The target is a bacterial protein containing a thioesterase domain, and the sequence shown may cover only that domain.

Target: MELNREMIELGNKNSLYKAMGIRIESVEEGMVKSRLEPKSEMCWPYPDQPHGGVLFTLMDTTMAWAVISSQEKASSCTTINLDIQYTRPAKGTFFSCVAEVISRTKQISFVKAVIHDPYGVVLAMGQGTYRIMQNRQ

The site is a face of β-strands, together with a neighbouring loop. A minibinder of 89 residues meets it mainly through its third helix and the loop that follows.

Starting binder: NKAKEFLREQKERLEELLESGELTEKEEKLARKIIKLYDEIEEAIDNGDKEALRAAVRRADRPQMRLTMRAFRRGLPVAFSIDGLPDKL

Predicted complex (target, then binder):
Amino acid sequence: MELNREMIELGNKNSLYKAMGIRIESVEEGMVKSRLEPKSEMCWPYPDQPHGGVLFTLMDTTMAWAVISSQEKASSCTTINLDIQYTRPAKGTFFSCVAEVISRTKQISFVKAVIHDPYGVVLAMGQGTYRIMQNRQ
Amino acid sequence: NKAKEFLREQKERLEELLESGELTEKEEKLARKIIKLYDEIEEAIDNGDKEALRAAVRRADRPQMRLTMRAFRRGLPVAFSIDGLPDKL
Repeated sequence: MELNREMIELGNKNSLYKAMGIRIESVEEGMVKSRLEPKSEMCWPYPDQPHGGVLFTLMDTTMAWAVISSQEKASSCTTINLDIQYTRPAKGTFFSCVAEVISRTKQISFVKAVIHDPYGVVLAMGQGTYRIMQNRQ
Repeated sequence: NKAKEFLREQKERLEELLESGELTEKEEKLARKIIKLYDEIEEAIDNGDKEALRAAVRRADRPQMRLTMRAFRRGLPVAFSIDGLPDKL
């Protein structure tokens, strides 16, 4: 499915994204980049270190958008599994995630992603499995 | 300035990878394309050409994502981005 800027901006009005400081920045077919500007309320133990759960949500969101963007028709998905490895402490005010669909069937999508800082230092990596649900319209 | 220093550091990372022999031929082509785009960004900064700057930054996005994900799928945990460029150039 081709996603234009208007559709991305509408999706970015999601209240969870706003609460956590998440934005979707670019969508290619099956490959998505997102951004995290963490809220201090979600940083622990240091004010510039987002909790690992925030990084998990960033990755899960980015992967889901990659799955949806890889579909020919409007669809949704649900997370079956997401395995994340935190390779370095995420310290800073701004992070990015890139996710790509690596394989799929009609009902299942397999996705890989990395989280990195503004300088390209990898902070987390993971893979996920998503169930695809096609919209009937 | 800080933007040009950032770009130089990112080009050095790419050049080191090109010299290392760790990249496939497709990945090397992506890396060279990214370096060329960084040169275009640097030139746009020097000329004060904000339109050229925005265009070159946008064009760098996809090849950086592609190289990042291709390397990751082969077990090289590296990422490529110009997200560290100052917003105010």

On the target's strands, nonpolar M31, V98, V114 and M125 lie among charged E28, K33, E100 and K112, while P118, Y119 and G120 form a turn beside H116. All structures and binding effects described here are computed, not measured. Each mutant carries one substitution in the binder and is compared with the baseline, the best design up to that point.

## Mutant 1: S81E

What does glutamate do at position 81 of the binder's loop? S81E is predicted to be very harmful. The serine only grazes target K33, H116 and P118, and the mutant has no reliable docked structure. A long, charged side chain may not fit here, although there are no new contacts to confirm this.

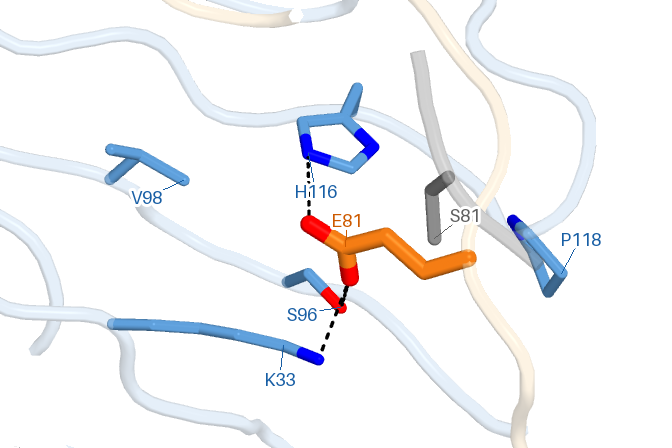
S81E near target K33, H116 and P118, with the old side chain gray, the new one orange and target residues blue. The close-ups each come from a single predicted structure, whose polar contacts are dashed; the description keeps to bonds found in a majority of the models.

## Mutant 2: D83N

How does the loop fare without the charge at 83? Computed binding goes down with D83N. The aspartate forms a salt bridge with target K33, hydrogen-bonds to S96 and rests against F94 and P118. Asparagine keeps only the S96 and F94 contacts, so losing the other two probably accounts for the drop. D83 stays.

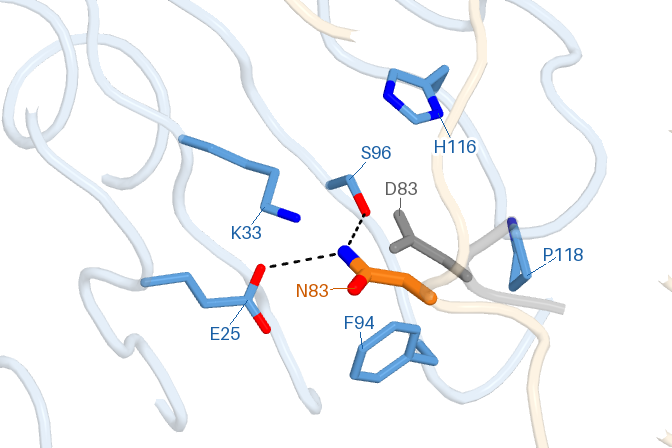
D83N with target K33, F94, S96 and P118.

## Mutant 3: R13W

What happens when tryptophan enters the first helix? R13W is predicted to be harmless. The arginine hydrogen-bonds to the backbone of target Y119, whereas tryptophan makes no lasting contact. That bond appears dispensable, but with nothing gained the baseline stands.

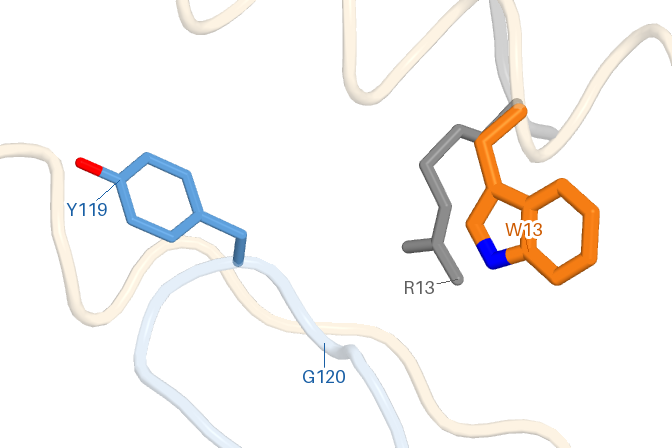
R13W beside target Y119 and G120.

## Mutant 4: M65E

How does an acid behave at position 65 in the third helix? M65E is expected to reduce affinity. Both side chains lie against target M31, K33 and V98, and binder R66 gains a salt bridge with target E28. The likely cost is placing a carboxylate, which prefers water, against a largely nonpolar patch. Methionine is retained.

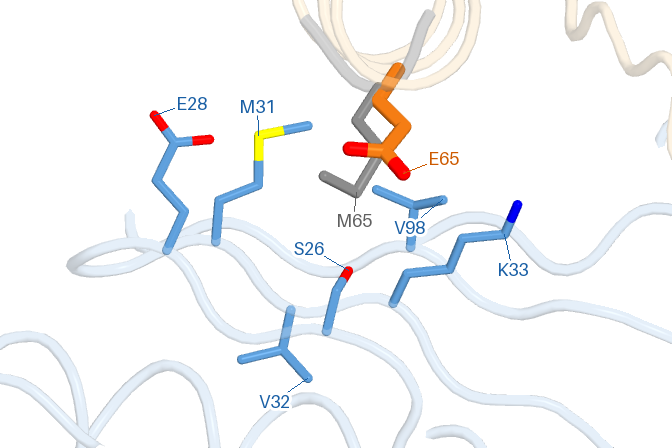
M65E among target M31, K33 and V98.

## Mutant 5: T68S

What follows from removing a methyl group one turn further along? T68S leaves computed binding about the same. Threonine and serine both just brush target V114. Binder M69 picks up target A99 and V114 while losing K112, an apparently even trade. The substitution is not kept.

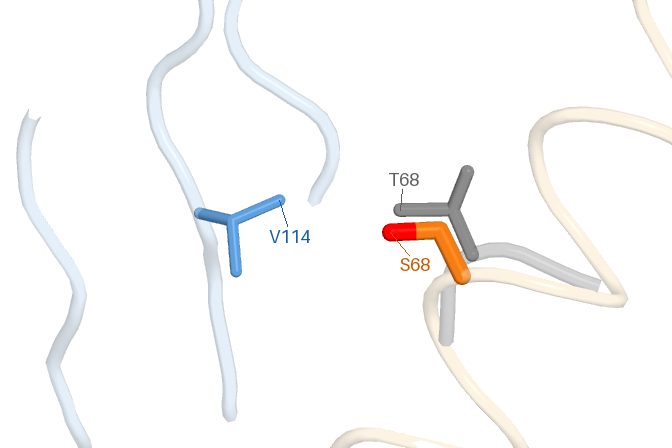
T68S next to target V114.

## Mutant 6: A79R

How does arginine compare with alanine at loop position 79? A79R is predicted to impair binding severely. Alanine nestles against target H116 and G120, while arginine lies on V121, near the like charge of target R88. Binder F80 and S81 gain contacts with target Y119, but binder F72 loses target K112 and A113. The long side chain seems to force a different fit.

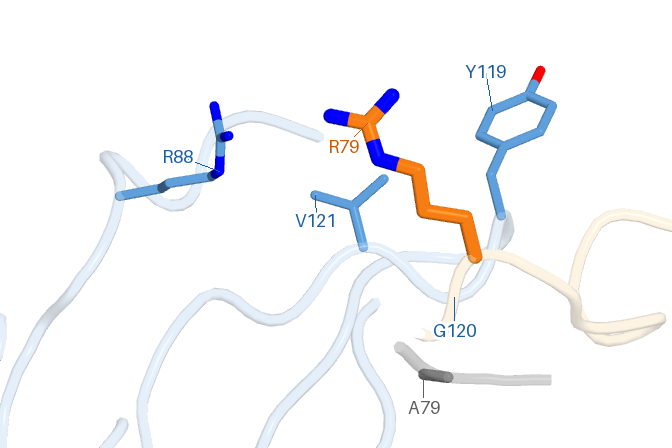
A79R with target R88, Y119, G120 and V121, the old binder overlaid on the new pose.

## Mutant 7: A79Y

What about an aromatic ring at the same position? With A79Y, computed binding goes down sharply. Alanine's fit against target H116 and G120 gives way to a complex with no dependable arrangement. Tyrosine is uncharged, which suggests that bulk is enough to cause trouble.

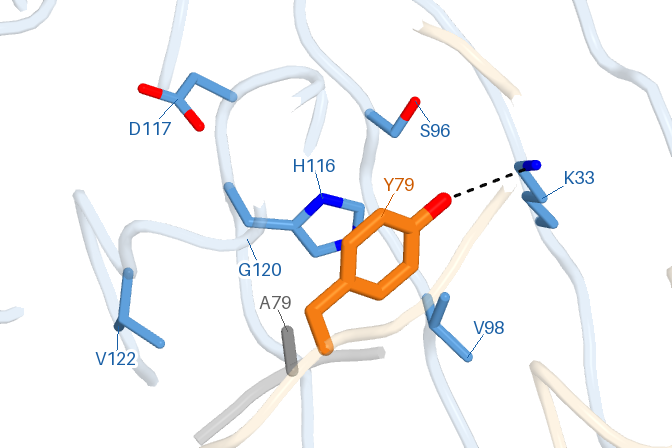
A79Y near target H116, D117, G120 and V122.

## Mutant 8: A79L

And a purely hydrocarbon side chain there? A79L is expected to reduce affinity greatly. Leucine loses alanine's contact with target H116 and only skims Y119 and G120. It is nonpolar like alanine, so size is again the likely problem.

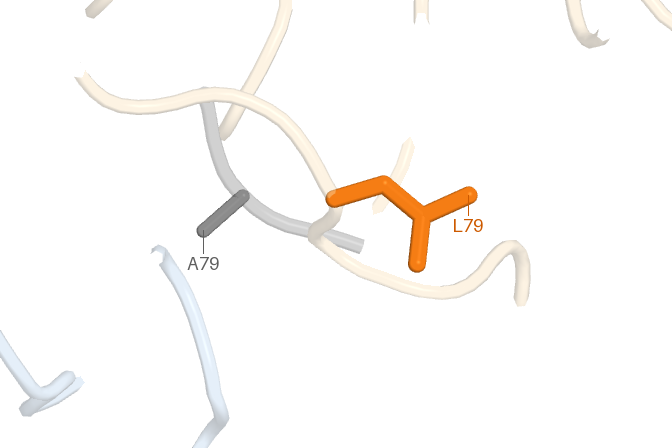
A79L, with the old binder overlaid on the new pose and no target residue close enough to draw.

## Mutant 9: V57I

What does an extra carbon do at position 57 in the third helix? V57I is predicted to be harmless. Neither valine nor isoleucine touches the target consistently, so the added bulk has little to act on. The baseline is unchanged.

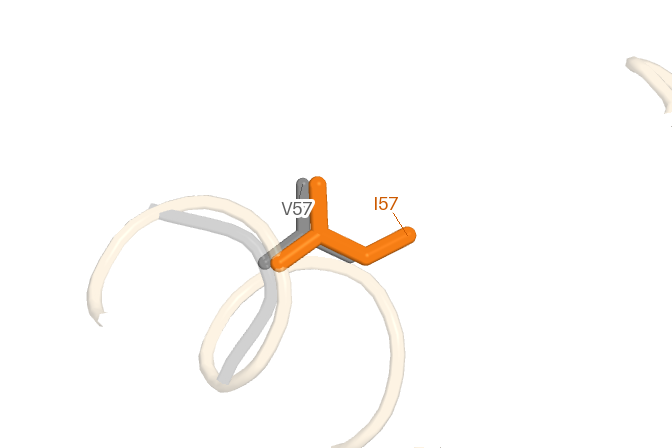
V57I, with no target residue near enough to show.

## Mutant 10: A79T

How does threonine sit at 79? A79T is predicted to impair binding, though less than the larger replacements. It keeps alanine's contacts with target H116 and G120, adds V122 and hydrogen-bonds to the G120 backbone. However, binder R73 loses its salt bridge with target E100. Even modest growth may shift the binder, offsetting local gains. Alanine stays.

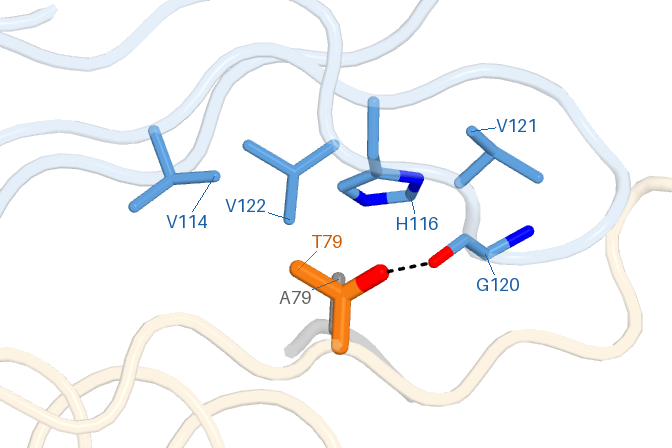
A79T with target H116, G120 and V122.

## Mutant 11: F72L

What happens when leucine replaces the ring at 72 in the third helix? F72L is predicted to improve binding. Phenylalanine lies against target K112, A113, V114 and M125, and leucine keeps all but V114. The contacts alone do not explain the gain, but a smaller nonpolar group may settle more easily onto the strands. This mutant becomes the baseline.

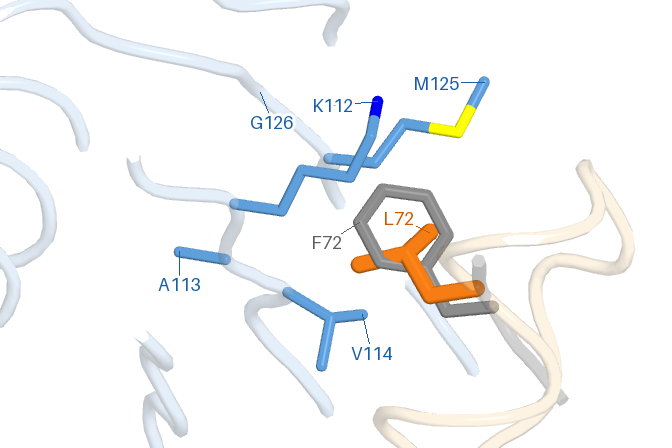
F72L with target K112, A113, V114 and M125.

## Mutant 12: S81N

How does a neutral amide fare at 81? S81N is predicted to be harmful. Serine touches the target only lightly, whereas asparagine presses against target H116 and hydrogen-bonds to it. Those contacts do not explain the loss, but together with S81E the result suggests that space is limited. Serine is retained.

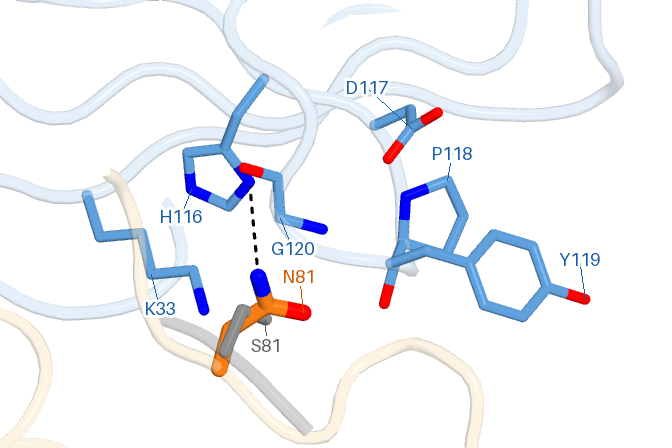
S81N beside target K33, H116 and P118.

## Mutant 13: R54E

What does reversing a charge early in the third helix do? Computed binding barely moves with R54E. Neither side chain has a persistent partner on the target, which probably makes the charge unimportant here. R54 stays.

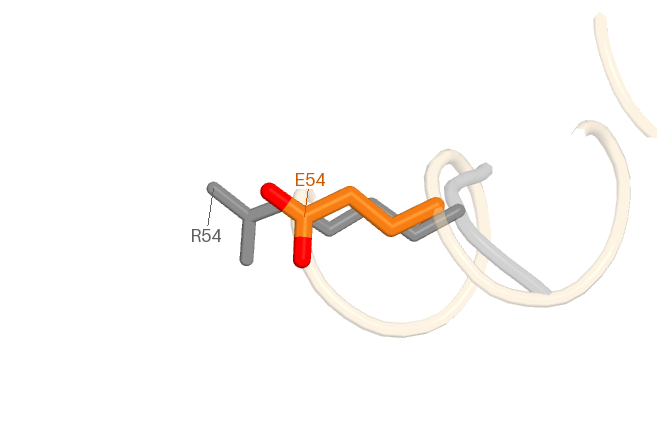
R54E, with no target residue within drawing range.

## Mutant 14: R62H

How does histidine compare with arginine at 62 in that helix? R62H is expected to leave affinity roughly unchanged. Arginine rests on target E28 and forms a salt bridge with it, while histidine only brushes E28 and M31. The bridge seems to add little, perhaps because water competes for both charges. The baseline is kept.

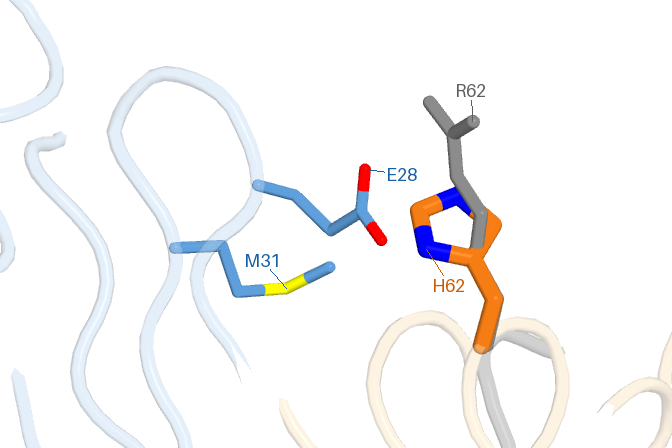
R62H near target E28 and M31.

## Mutant 15: G84A

What does a methyl group do at loop position 84? Computed binding goes up with G84A. Alanine preserves glycine's backbone hydrogen bond to target P118 and adds side-chain contact with P118 and Y119. Binder S81 and D83 also gain hydrogen bonds to the P118 backbone. Being less flexible than glycine, alanine may steady the loop against the target's turn. The baseline now carries F72L and G84A.

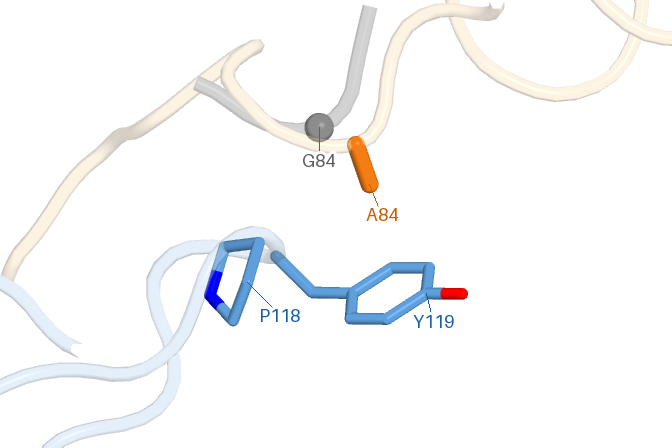
G84A beside target P118 and Y119.

## Mutant 16: A79L

How does leucine at 79 behave in this baseline? A79L is again predicted to be very harmful. It trades alanine's fit against target H116 and G120 for glancing contact with Y119 and G120. Binder S81 gains target Y119, but binder R13, L72 and P77 lose target G120, A113 and M125, respectively. The disruption appears to spread across the interface, and A79 stays.

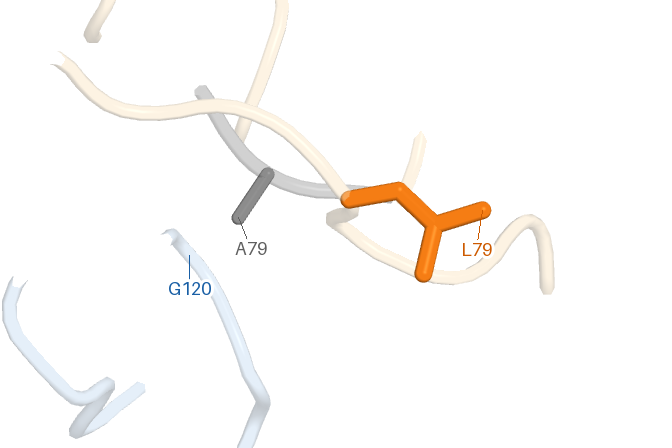
A79L near target G120, with the old binder overlaid on the new pose.

## Mutant 17: D83N

What does asparagine at 83 do with A84 next door? This time D83N is predicted to be harmless. The salt bridge with target K33 disappears, but the contacts with F94, S96 and P118 survive, including the backbone bond to P118. Binder K88 also gains a hydrogen bond to target Y119. A better anchored loop may depend less on the charge. With no clear gain, D83 is kept.

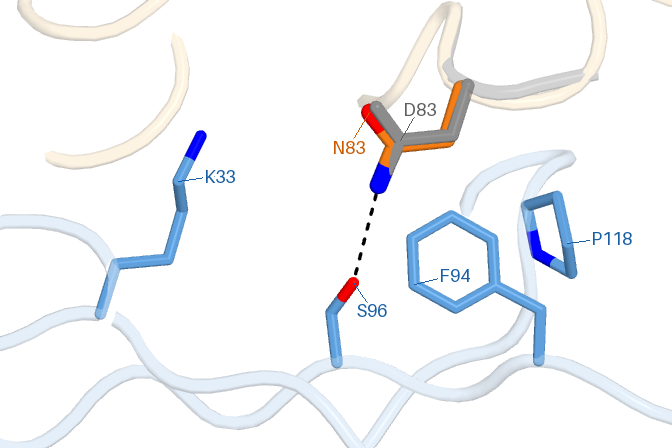
D83N among target K33, F94, S96 and P118.

## Mutant 18: M65F

How does a ring compare with methionine at 65? M65F is expected to reduce affinity. Phenylalanine keeps the contacts with target M31, K33 and V98 and adds V32, while binder L72 reaches target V114. These additions leave the loss unexplained, though a rigid ring may follow the surface less well than a flexible chain. Methionine stays.

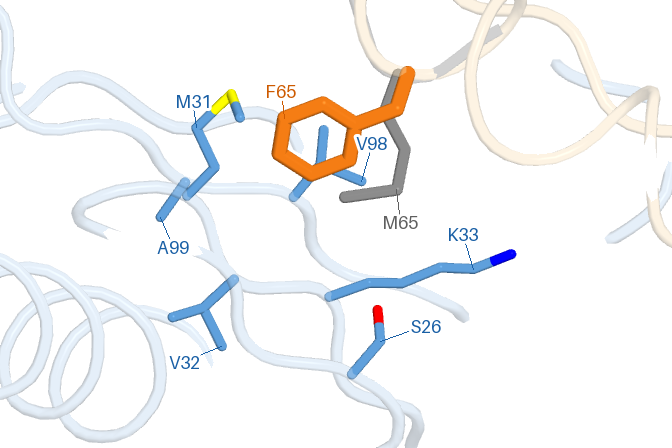
M65F with target M31, V32, K33 and V98.

## Mutant 19: R73K

What changes when lysine replaces arginine at 73 in the third helix? R73K has little effect on computed binding. Both residues form a salt bridge with target E100 and lie against I102, so either long, positive side chain seems to serve. The baseline stands.

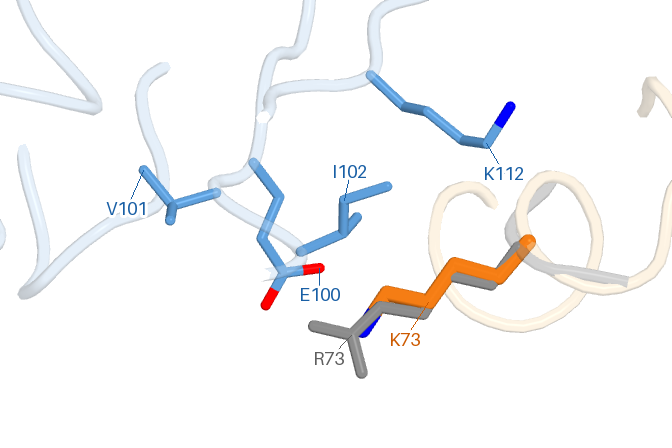
R73K with target E100 and I102.

## What the target wants

The best design carries F72L and G84A and is predicted to bind better than the starting binder, through a confidently modelled interface.

Final binder: NKAKEFLREQKERLEELLESGELTEKEEKLARKIIKLYDEIEEAIDNGDKEALRAAVRRADRPQMRLTMRALRRGLPVAFSIDALPDKL

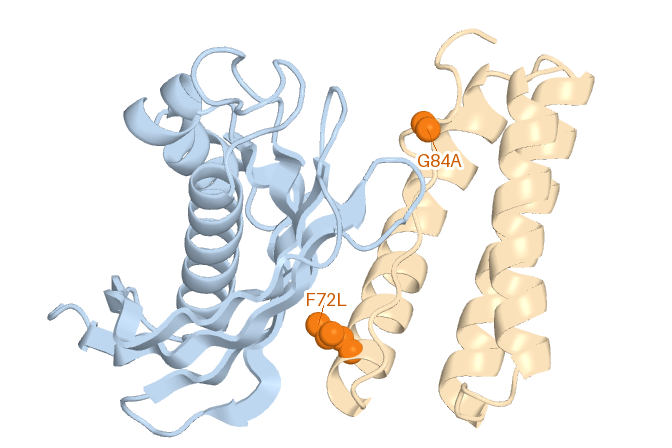
The final complex, with the target pale blue, the binder pale orange and side chains that differ from the start as orange spheres.

On the target's strands, the predictions favor nonpolar side chains of moderate size. Binder position 65, over target M31, K33 and V98, prefers methionine to an acid or a ring. Position 72, over target K112, A113 and M125, prefers leucine to phenylalanine. Arginine or lysine at 73 pairs with target E100. Binder F6, D61, M69 and P77 also make contacts, but their preferences are untested.

Around the target's H116 to G120 turn, the predictions favor small binder residues: alanine at 79, serine at 81 and alanine at 84. Aspartate at 83 pairs with target K33, and asparagine matches it only in the design carrying both retained substitutions. Binder positions 13, 54, 57, 62 and 68 tolerate the changes tried. Above all, avoid added bulk at 79 and 81, where even a new hydrogen bond comes with weaker predicted binding.